A minibinder interface on an ASCH domain-containing protein from Katanobacteria

The binder covered a surface of the target, an ASCH domain-containing protein from Katanobacteria, that ran from a helix bearing basic and aliphatic side chains, across neighboring strands, to loops with both charged and aromatic residues.

Target sequence: MISVGVAVGRNTKSVIWAKILKQRKKENYLKILLRKRVSESMKTLKFREQLASEVLKGEKTATWRLFDDKDLKVGDIVELVVWETNEKFAKVEITEVTEKNLGDVEENDYEGHEKFQDKESMLKSYQQYYGDKVNFSTLAKLVRFKLLESQ

Starting binder, 67 residues: QPPLPPAFEAALRAAEQSDDDNMPESLQQLLFEYVEKEGEKGLSLAERIIRIYRRMRYARAGADPPQ

The predicted pose of the binder on its target:
Amino acid sequence: MISVGVAVGRNTKSVIWAKILKQRKKENYLKILLRKRVSESMKTLKFREQLASEVLKGEKTATWRLFDDKDLKVGDIVELVVWETNEKFAKVEITEVTEKNLGDVEENDYEGHEKFQDKESMLKSYQQYYGDKVNFSTLAKLVRFKLLESQ
Amino acid sequence: QPPLPPAFEAALRAAEQSDDDNMPESLQQLLFEYVEKEGEKGLSLAERIIRIYRRMRYARAGADPPQ
């Protein structure tokens, strides 16, 4: 008679404690998931549609950036965005970062990069965007990357 | 598509004007508060907010031209 009441009471408390622990475990799990999502890299690079296609084909594996506002570093995970549509199309890992003046780029630097007709054409291309502050002494960040996933 | 809570609209506007690559702390704090309050429903809202935030980041003009 007393043991029946106590056994029911203990089973009820055990069920309550099990539910509390399960709820806390679920809440911790949801926080971990959210923390991972908010800490993912937000660095992006934009490519014109034709060049984005070359990245997806594995033909473009390098990009040259003036005035790097992303602070690109080896090991960075970067999302690639089509400039015309603002749509993500790939995720890459930065594998090399080197710096040199625009006038010092060499034939080996063109591996995996679209070619300019000559250095004057290259300079004019950047000057059309940035104006005449760009010259052959302007520092360029030569960035290589490998494809991790595509959209 | 339900309207966003006003606090998230304000936080997203502030995030849009930030040039930091990291999500603003105020937006992160709101996301965690909603997950704590609402559990799975809060996580669903958080995923929607993160998607909106990411699209804002994709649309941001950079200093470099596209290559």
């Amino acid at each position: 008679m007393i043991s029946v009441g106590v056994a029911v009471g203990r089973n009820t408390k055990s069920v309550i404690w099990a539910k509390i622990l399960k709820q806390r475990k679920k809440e911790n799990y949801l926080k971990i998931l959210l923390r991972k999502r908010v800490s993912e890299s937000m660095k992006t690079l934009k490519f014109r549609e034709q060049l984005a296609s070359e990245v997806l084909k594995g033909e473009k594996t390098a990009t040259w950036r003036l005035f790097d506002d992303k602070d690109l570093k080896v090991g960075d995970i970067v999302e690639l965005v089509v400039w015309e549509t603002n749509e993500k199309f790939a995720k890459v890992e930065i594998t090399e970062v080197t710096e040199k003046n625009l006038g010092d780029v060499e034939e080996n630097d063109y591996e995996g990069h679209e070619k300019f007709q000559d250095k004057e054409s290259m300079l004019k291309s950047y000057q059309q965007y940035y104006g005449d502050k760009v010259n052959f002494s302007t520092l360029a960040k030569l960035v290589r990357f490998k494809l991790l996933e595509s959209q | 598509q339900p309207p966003l809570p006003p606090a998230f609209e304000a936080a997203l506007r502030a995030a849009e004007q930030s040039d930091d690559d990291n999500m603003p702390e105020s937006l992160q704090q709101l996301l965690f508060e909603y997950v704590e309050k609402e559990g799975e429903k809060g996580l669903s809202l958080a995923e929607r907010i993160i998607r909106i935030y990411r699209r804002m980041r994709y649309a941001r003009a950079g200093a470099d031209p596209p290559q």

Binder helices 2 and 3 lay against the target helix, the end of helix 3 reached the strands, and the C-terminal tail extended beyond them. All structures and binding outcomes here were computed, and none was measured. At each step, a script edited the parent, meaning the best design up to that point.

1. Predicted engagement of the target by the A59H+P65I+P66E variant waned. In the parent, A59 in helix 3 touched target N86, while in the tail P65 lay against target Y129 and Y130, and P66 against target R48 and W83. The variant could not be placed reliably. Prolines stiffen a chain and sit well on aromatic rings, so their removal may have mattered, although A59H could also have contributed.

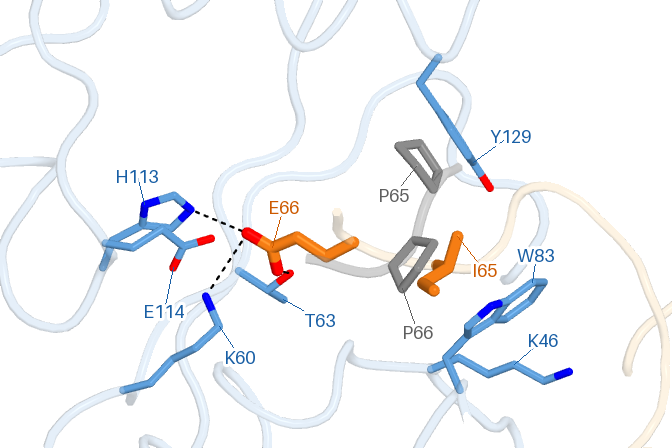
P66E and P65I near target K46, W83 and Y129, with old side chains gray, new ones orange and target residues blue. Throughout, dashed lines are the polar contacts of just the one model drawn; a bond that most other predictions lack is treated as absent in the text.

2. For the N22Q+Q67N variant, the interface was predicted to bind better, and it became the parent. Loop residue N22 had no stable partner, whereas the longer Q22 grazed target V38 through S41. At the C-terminus, Q67 had touched target F47 and R65 and hydrogen-bonded to the target W64 backbone. N67 instead rested on target L51, its backbone bonding to target K60 and T63. Either the loop's added reach or the reseated tail could explain the gain.

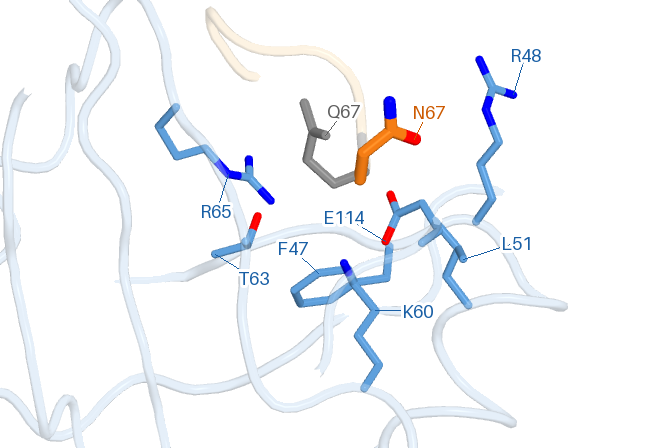
Q67N among target F47, L51, K60, T63 and R65.

3. The edits L31F+A61G left the predicted hold on the target about the same, and the parent was kept. In helix 2, F31 preserved the leucine's contact with target L34 and also reached target V38, while binder L43 gained contact with target L34. Tail position 61 had no steady partner in either form. The extra nonpolar contact brought no evident net benefit.

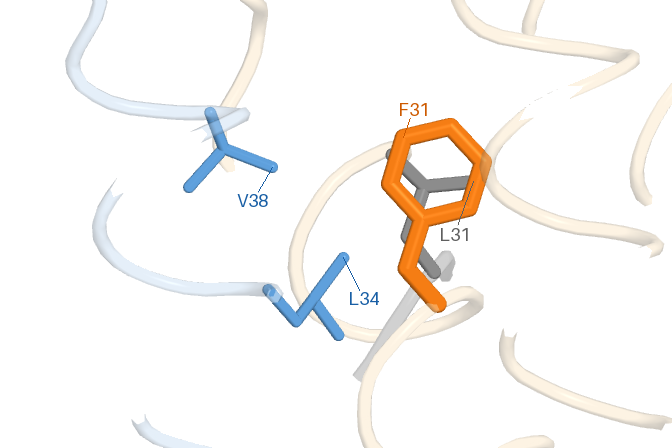
L31F beside target L34 and V38.

4. Once L31K+V35L was introduced, the design became a far weaker predicted binder, with no dependable placement. Both helix 2 residues had covered target L34, and V35 also met target L30. A lysine charge probably suited this aliphatic patch poorly, though the bulkier leucine at 35 may also have crowded it.

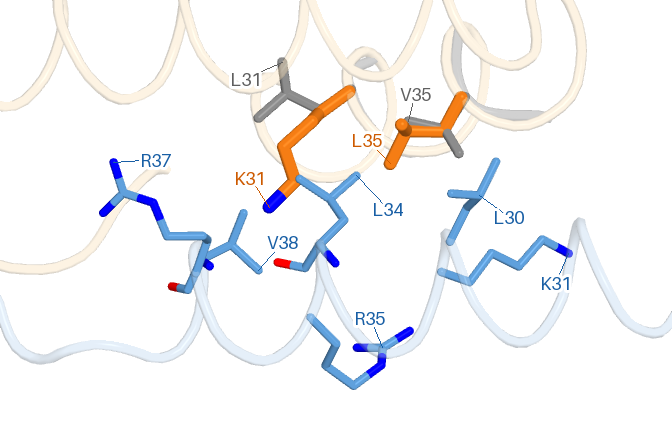
V35L and L31K, overlaid on the parent's pose, near target L30, L34 and V38.

5. Q22E+E40Q+R57S was strongly unfavorable for predicted binding. E22 lost the glutamine's light contacts. In helix 3, binder E40 had touched target L30 and formed a salt bridge with target K26, but neutral Q40 only brushed the leucine. R57 had lain on target M42, whereas the short S57 merely grazed target T44. Lost charge pairing and lost reach were both plausible causes.

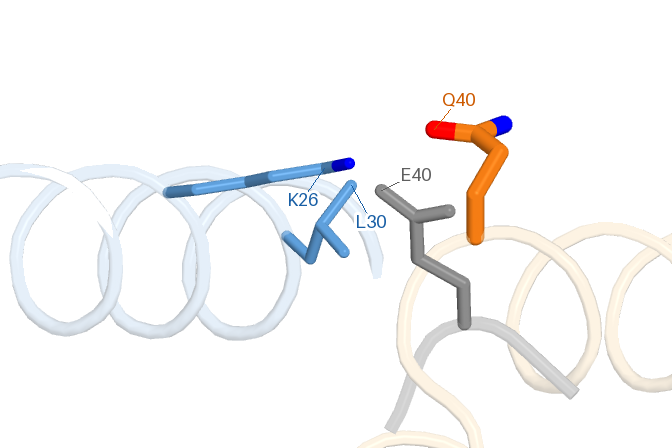
Binder E40Q beside target K26 and L30.

6. Predicted engagement by the E36D+S44E variant intensified, and both edits were carried forward. In helix 2, the shorter D36 kept the salt bridge to target K31 but no longer packed against it. Position 44 in helix 3 had no steady target contact before or after. Farther away, the backbone of binder D64 gained a hydrogen bond to target Y129. Contacts at the edited sites did not explain the improvement.

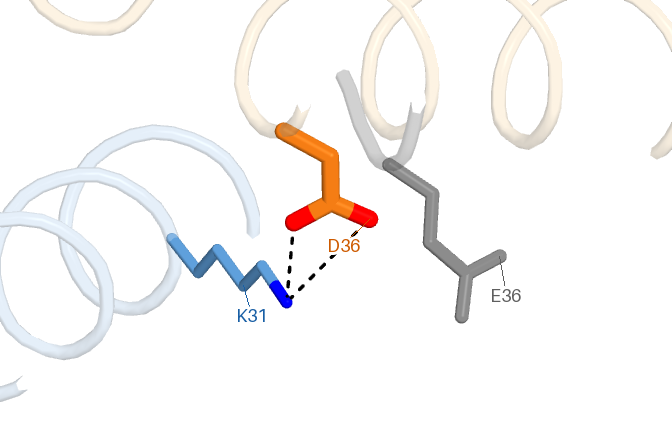
E36D beside target K31.

7. For the L31N+I50Q variant, the interface was predicted to bind far worse. L31 had rested on target L34, and I50 in helix 3 on target R37, whose side chain has a hydrocarbon stem. No reliable complex emerged. Both edits put polar amides in place of nonpolar groups, which probably weakened packing against the target helix.

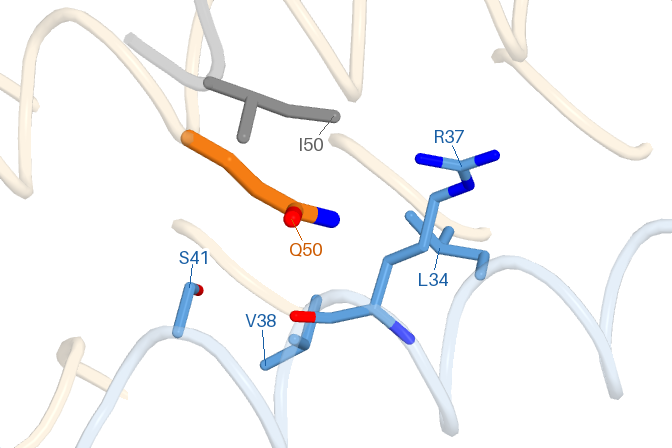
I50Q near target L34, R37, V38 and S41.

8. With Q28V+Y53M introduced, the design became a much weaker predicted binder. Q28 in helix 2 had contacted target V38, and Y53 in helix 3 had contacted target M42, but the variant's position was uncertain. Valine is shorter than glutamine and less suited to a helix, and methionine lacks tyrosine's ring. This step could not separate those effects.

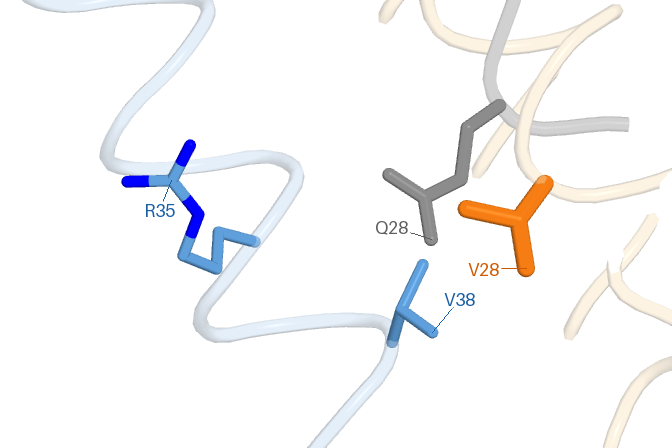
Q28V near target R35 and V38.

9. M23W+R57F was highly unfavorable for modelled binding. Loop residue M23 had leaned on target V38, and R57 on target M42. Both flexible chains gave way to rigid aromatic rings, and the variant found no trustworthy placement. Poor fit may have outweighed any benefit of offering nonpolar surface to these partners.

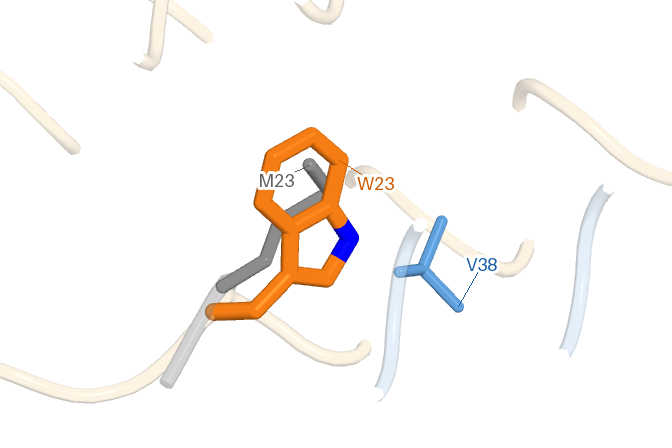
M23W, overlaid on the parent's pose, beside target V38.

10. Computed engagement by the D21W+F32K variant waned sharply. Loop residue D21 had shared a backbone hydrogen bond with target M42; W21 instead touched target K43 and K70 and bonded to the target D69 backbone. In helix 2, F32 had spanned target K31, L34, R35 and V38, of which K32 retained only L34. New contacts from binder L43 and A63 did not compensate. A positive charge in place of a broad ring likely suited this basic helix poorly, though the loop change may also have hurt.

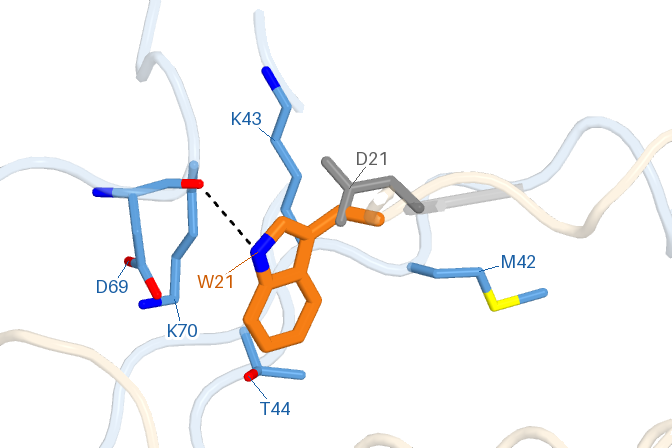
D21W among target M42, K43, D69 and K70.

11. For the E40A+R57Q variant, predicted binding was far worse. A40 lost the salt bridge to target K26 and scarcely reached target L30, while Q57 only skimmed target M42 and T44. As in step 5, the result suggested a need for the acid at 40, the long chain at 57, or both.

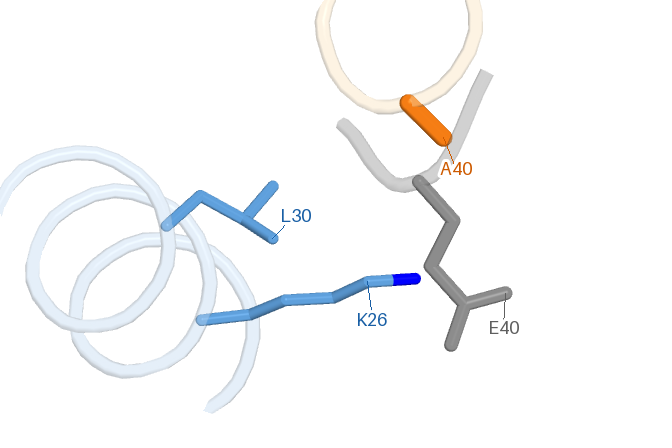
Binder E40A beside target K26 and L30.

12. The edits D36K+D64R made the predicted hold much looser. D36 had paired with target K31, and tail residue D64 with target R65, despite lying near the acidic target D69. The variant could not be positioned with confidence. Each reversal put a positive charge opposite a basic partner, plausibly turning attraction into repulsion.

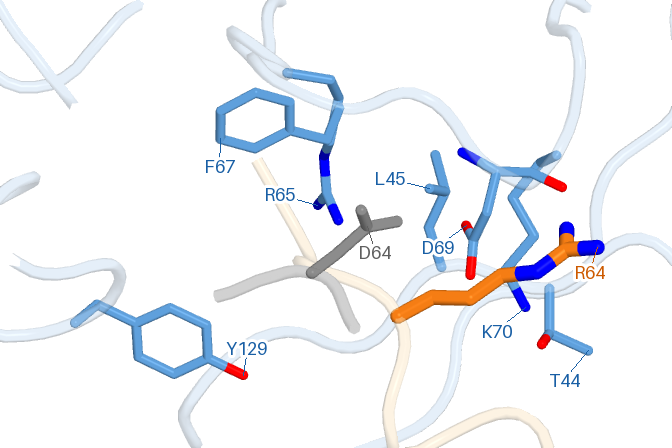
D64R, overlaid on the parent's pose, near target R65, D69 and Y129.

13. Once Q22L+Y53M+A63S was introduced, the design became a tighter predicted binder and the new parent. L22 settled against target S39, replacing glancing contacts, and M53 stayed on target M42. In the tail, A63 had only brushed target D69, Y129 and Y130, whereas S63, with its added hydroxyl, hydrogen-bonded to target D69. Binder R54 left target M42, packed against target E79 and bonded to the target S41 backbone. No edit could be credited alone, but tolerance of M53 here pointed toward Q28V as the liability in step 8.

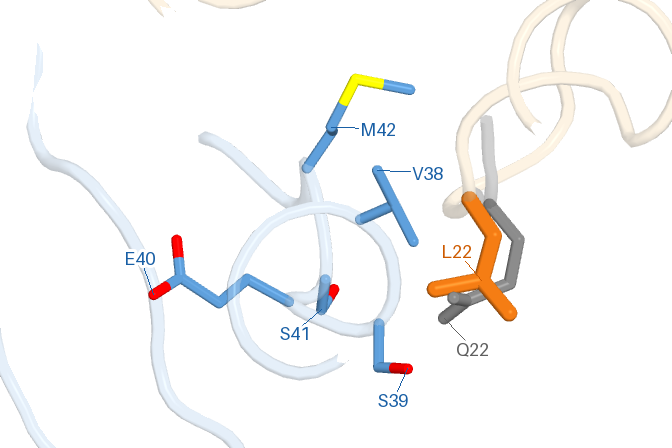
Q22L alongside target V38 through M42.

14. F32L+G62A was strongly unfavorable for predicted binding. L32 kept the phenylalanine's contacts with target L34 and R35 but lost target K31. In the tail, A62 grazed target K46 as well as Y129, and binder R54 lost its bond to target S41. The smaller leucine may have covered the helix less well, and removing glycine may have restricted the tail.

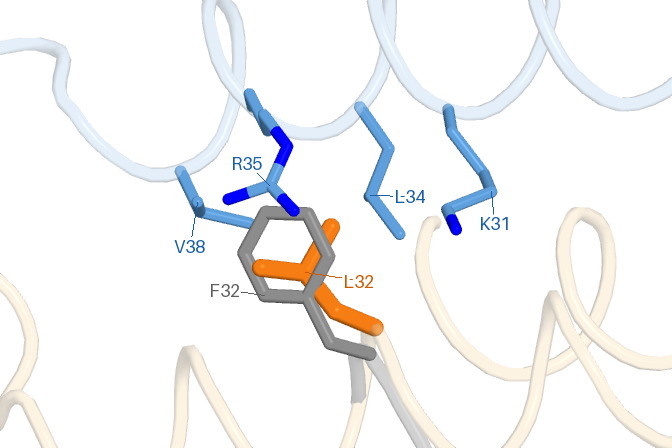
F32L facing target K31, L34, R35 and V38.

15. Predicted engagement by the E16A+F32L variant declined. Position 16 in helix 1 had no steady target contact in either form, while L32 again missed target K31. This pointed more directly to the value of the ring, although an indirect effect of E16A remained possible.

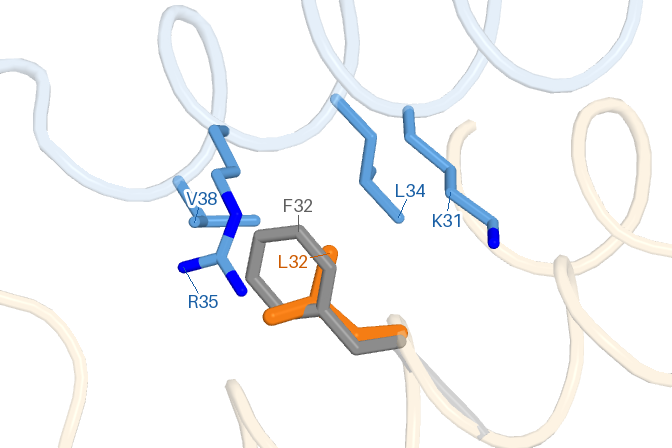
F32L near target K31, L34, R35 and V38.

16. For the Q28V+I52R variant, the interface was predicted to bind far worse, and no reliable arrangement was found. Q28 had touched target V38, whereas I52 in helix 3 had no stable target partner. Valine at 28 was again suspect, but arginine at 52 could have disturbed the binder's own packing.

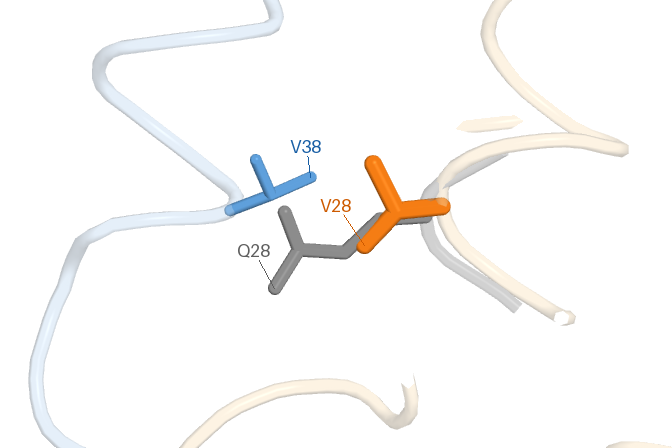
Q28V, overlaid on the parent's pose, beside target V38.

17. The edits E40A+D64R greatly loosened the predicted hold. The salt bridges to target K26 and R65 disappeared and the binder shifted, leaving A40 faintly touching target V38 and R64 brushing target W17. Binder D21 lost target M42 and K43, and binder M53 also left M42. The two acids may together have helped fix the binder's orientation.

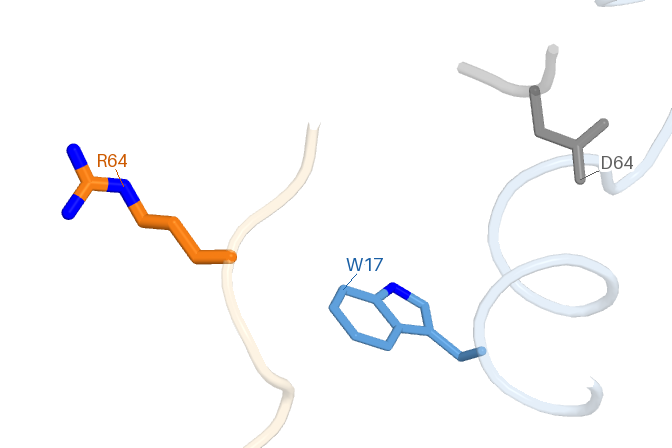
D64R near target W17, with the parent overlaid on the new pose.

18. With L22Q+Q28V+F32L introduced, the design became a far weaker predicted binder. Q22 exchanged packing on target S39 for a hydrogen bond to its backbone. V28 still touched target V38, so any cost of valine was not simply loss of that contact. L32 met target K31 and L34 but not R35. Elsewhere, binder V35 lost target L34, binder E40 lost its bridge to target K26, and binder D36 approached the like-charged target E27, suggesting poorer seating along the target helix.

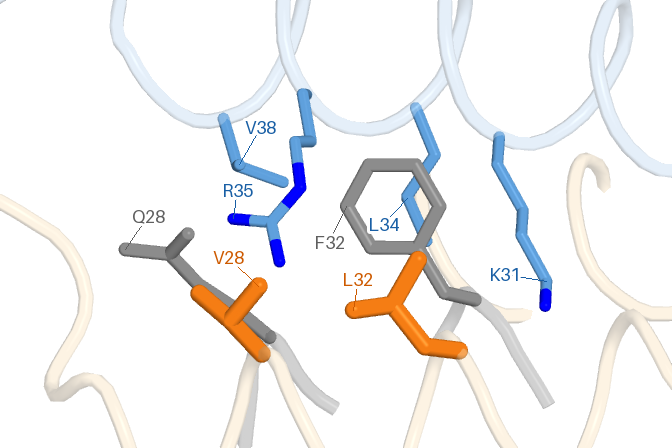
F32L and Q28V facing target K31, L34, R35 and V38.

19. L22Q+F32L+G62A was unfavorable for predicted binding. Q22 again bonded to the target S39 backbone, L32 lost target K31, and A62 skimmed target K46, W83 and Y129. Binder L31 and E40 lost contact with target L34 and L30, respectively. Reduced coverage of the helix was a likely cause, but the contacts did not explain why the decline was milder than in step 14.

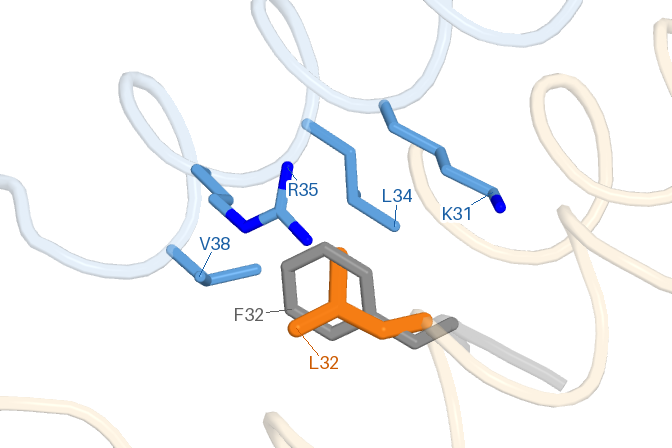
F32L beside target K31, L34, R35 and V38.

The best design came from step 13 and carried N22L+E36D+S44E+Y53M+A63S+Q67N. It was predicted to bind far better than the starting design, with a confidently modelled interface.

Final binder: QPPLPPAFEAALRAAEQSDDDLMPESLQQLLFEYVDKEGEKGLELAERIIRIMRRMRYARAGSDPPN

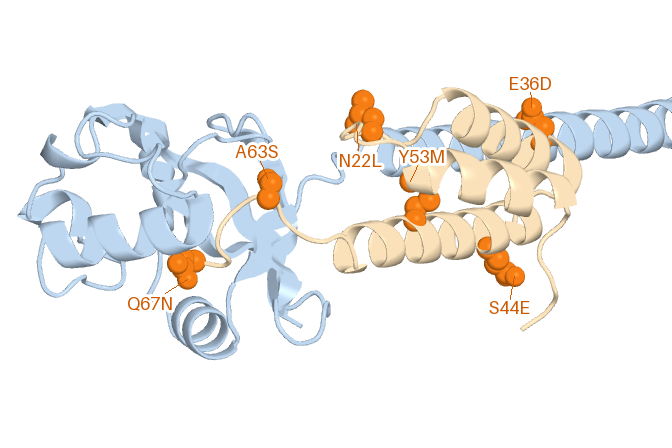
The final complex, with the target pale blue, the binder pale orange and side chains that differ from the start shown as orange spheres.

Along the target helix, the predictions favored a nonpolar face edged with acids. Binder L31, F32, V35, L43 and I50 covered the stretch from target L30 to R37, with M23 and Q28 on target V38. Phenylalanine was preferred at 32 and tolerated at 31. Binder D36, E40 and E47 paired with target K31, K26 and R37, respectively.

Beyond the helix, the favored design set leucine at 22 against target S39, bonded the D21 backbone to target M42, and laid long, flexible chains at 53 and 57 on that methionine. Binder R54 and Y58, never edited, engaged target E79. The tail offered a hydroxyl at 63 for target D69, an acid at 64 for target R65, prolines at 65 and 66 for the target's aromatic rings, and N67 against target L51.

The predictions disfavored variants with polar residues at binder positions 31 or 50, leucine or lysine at 32, valine at 28, aromatic rings at 23 and 57, replaced tail prolines, or neutralized or reversed interface acids. Because every step combined edits, these preferences remained inferences, best supported where the same pattern recurred.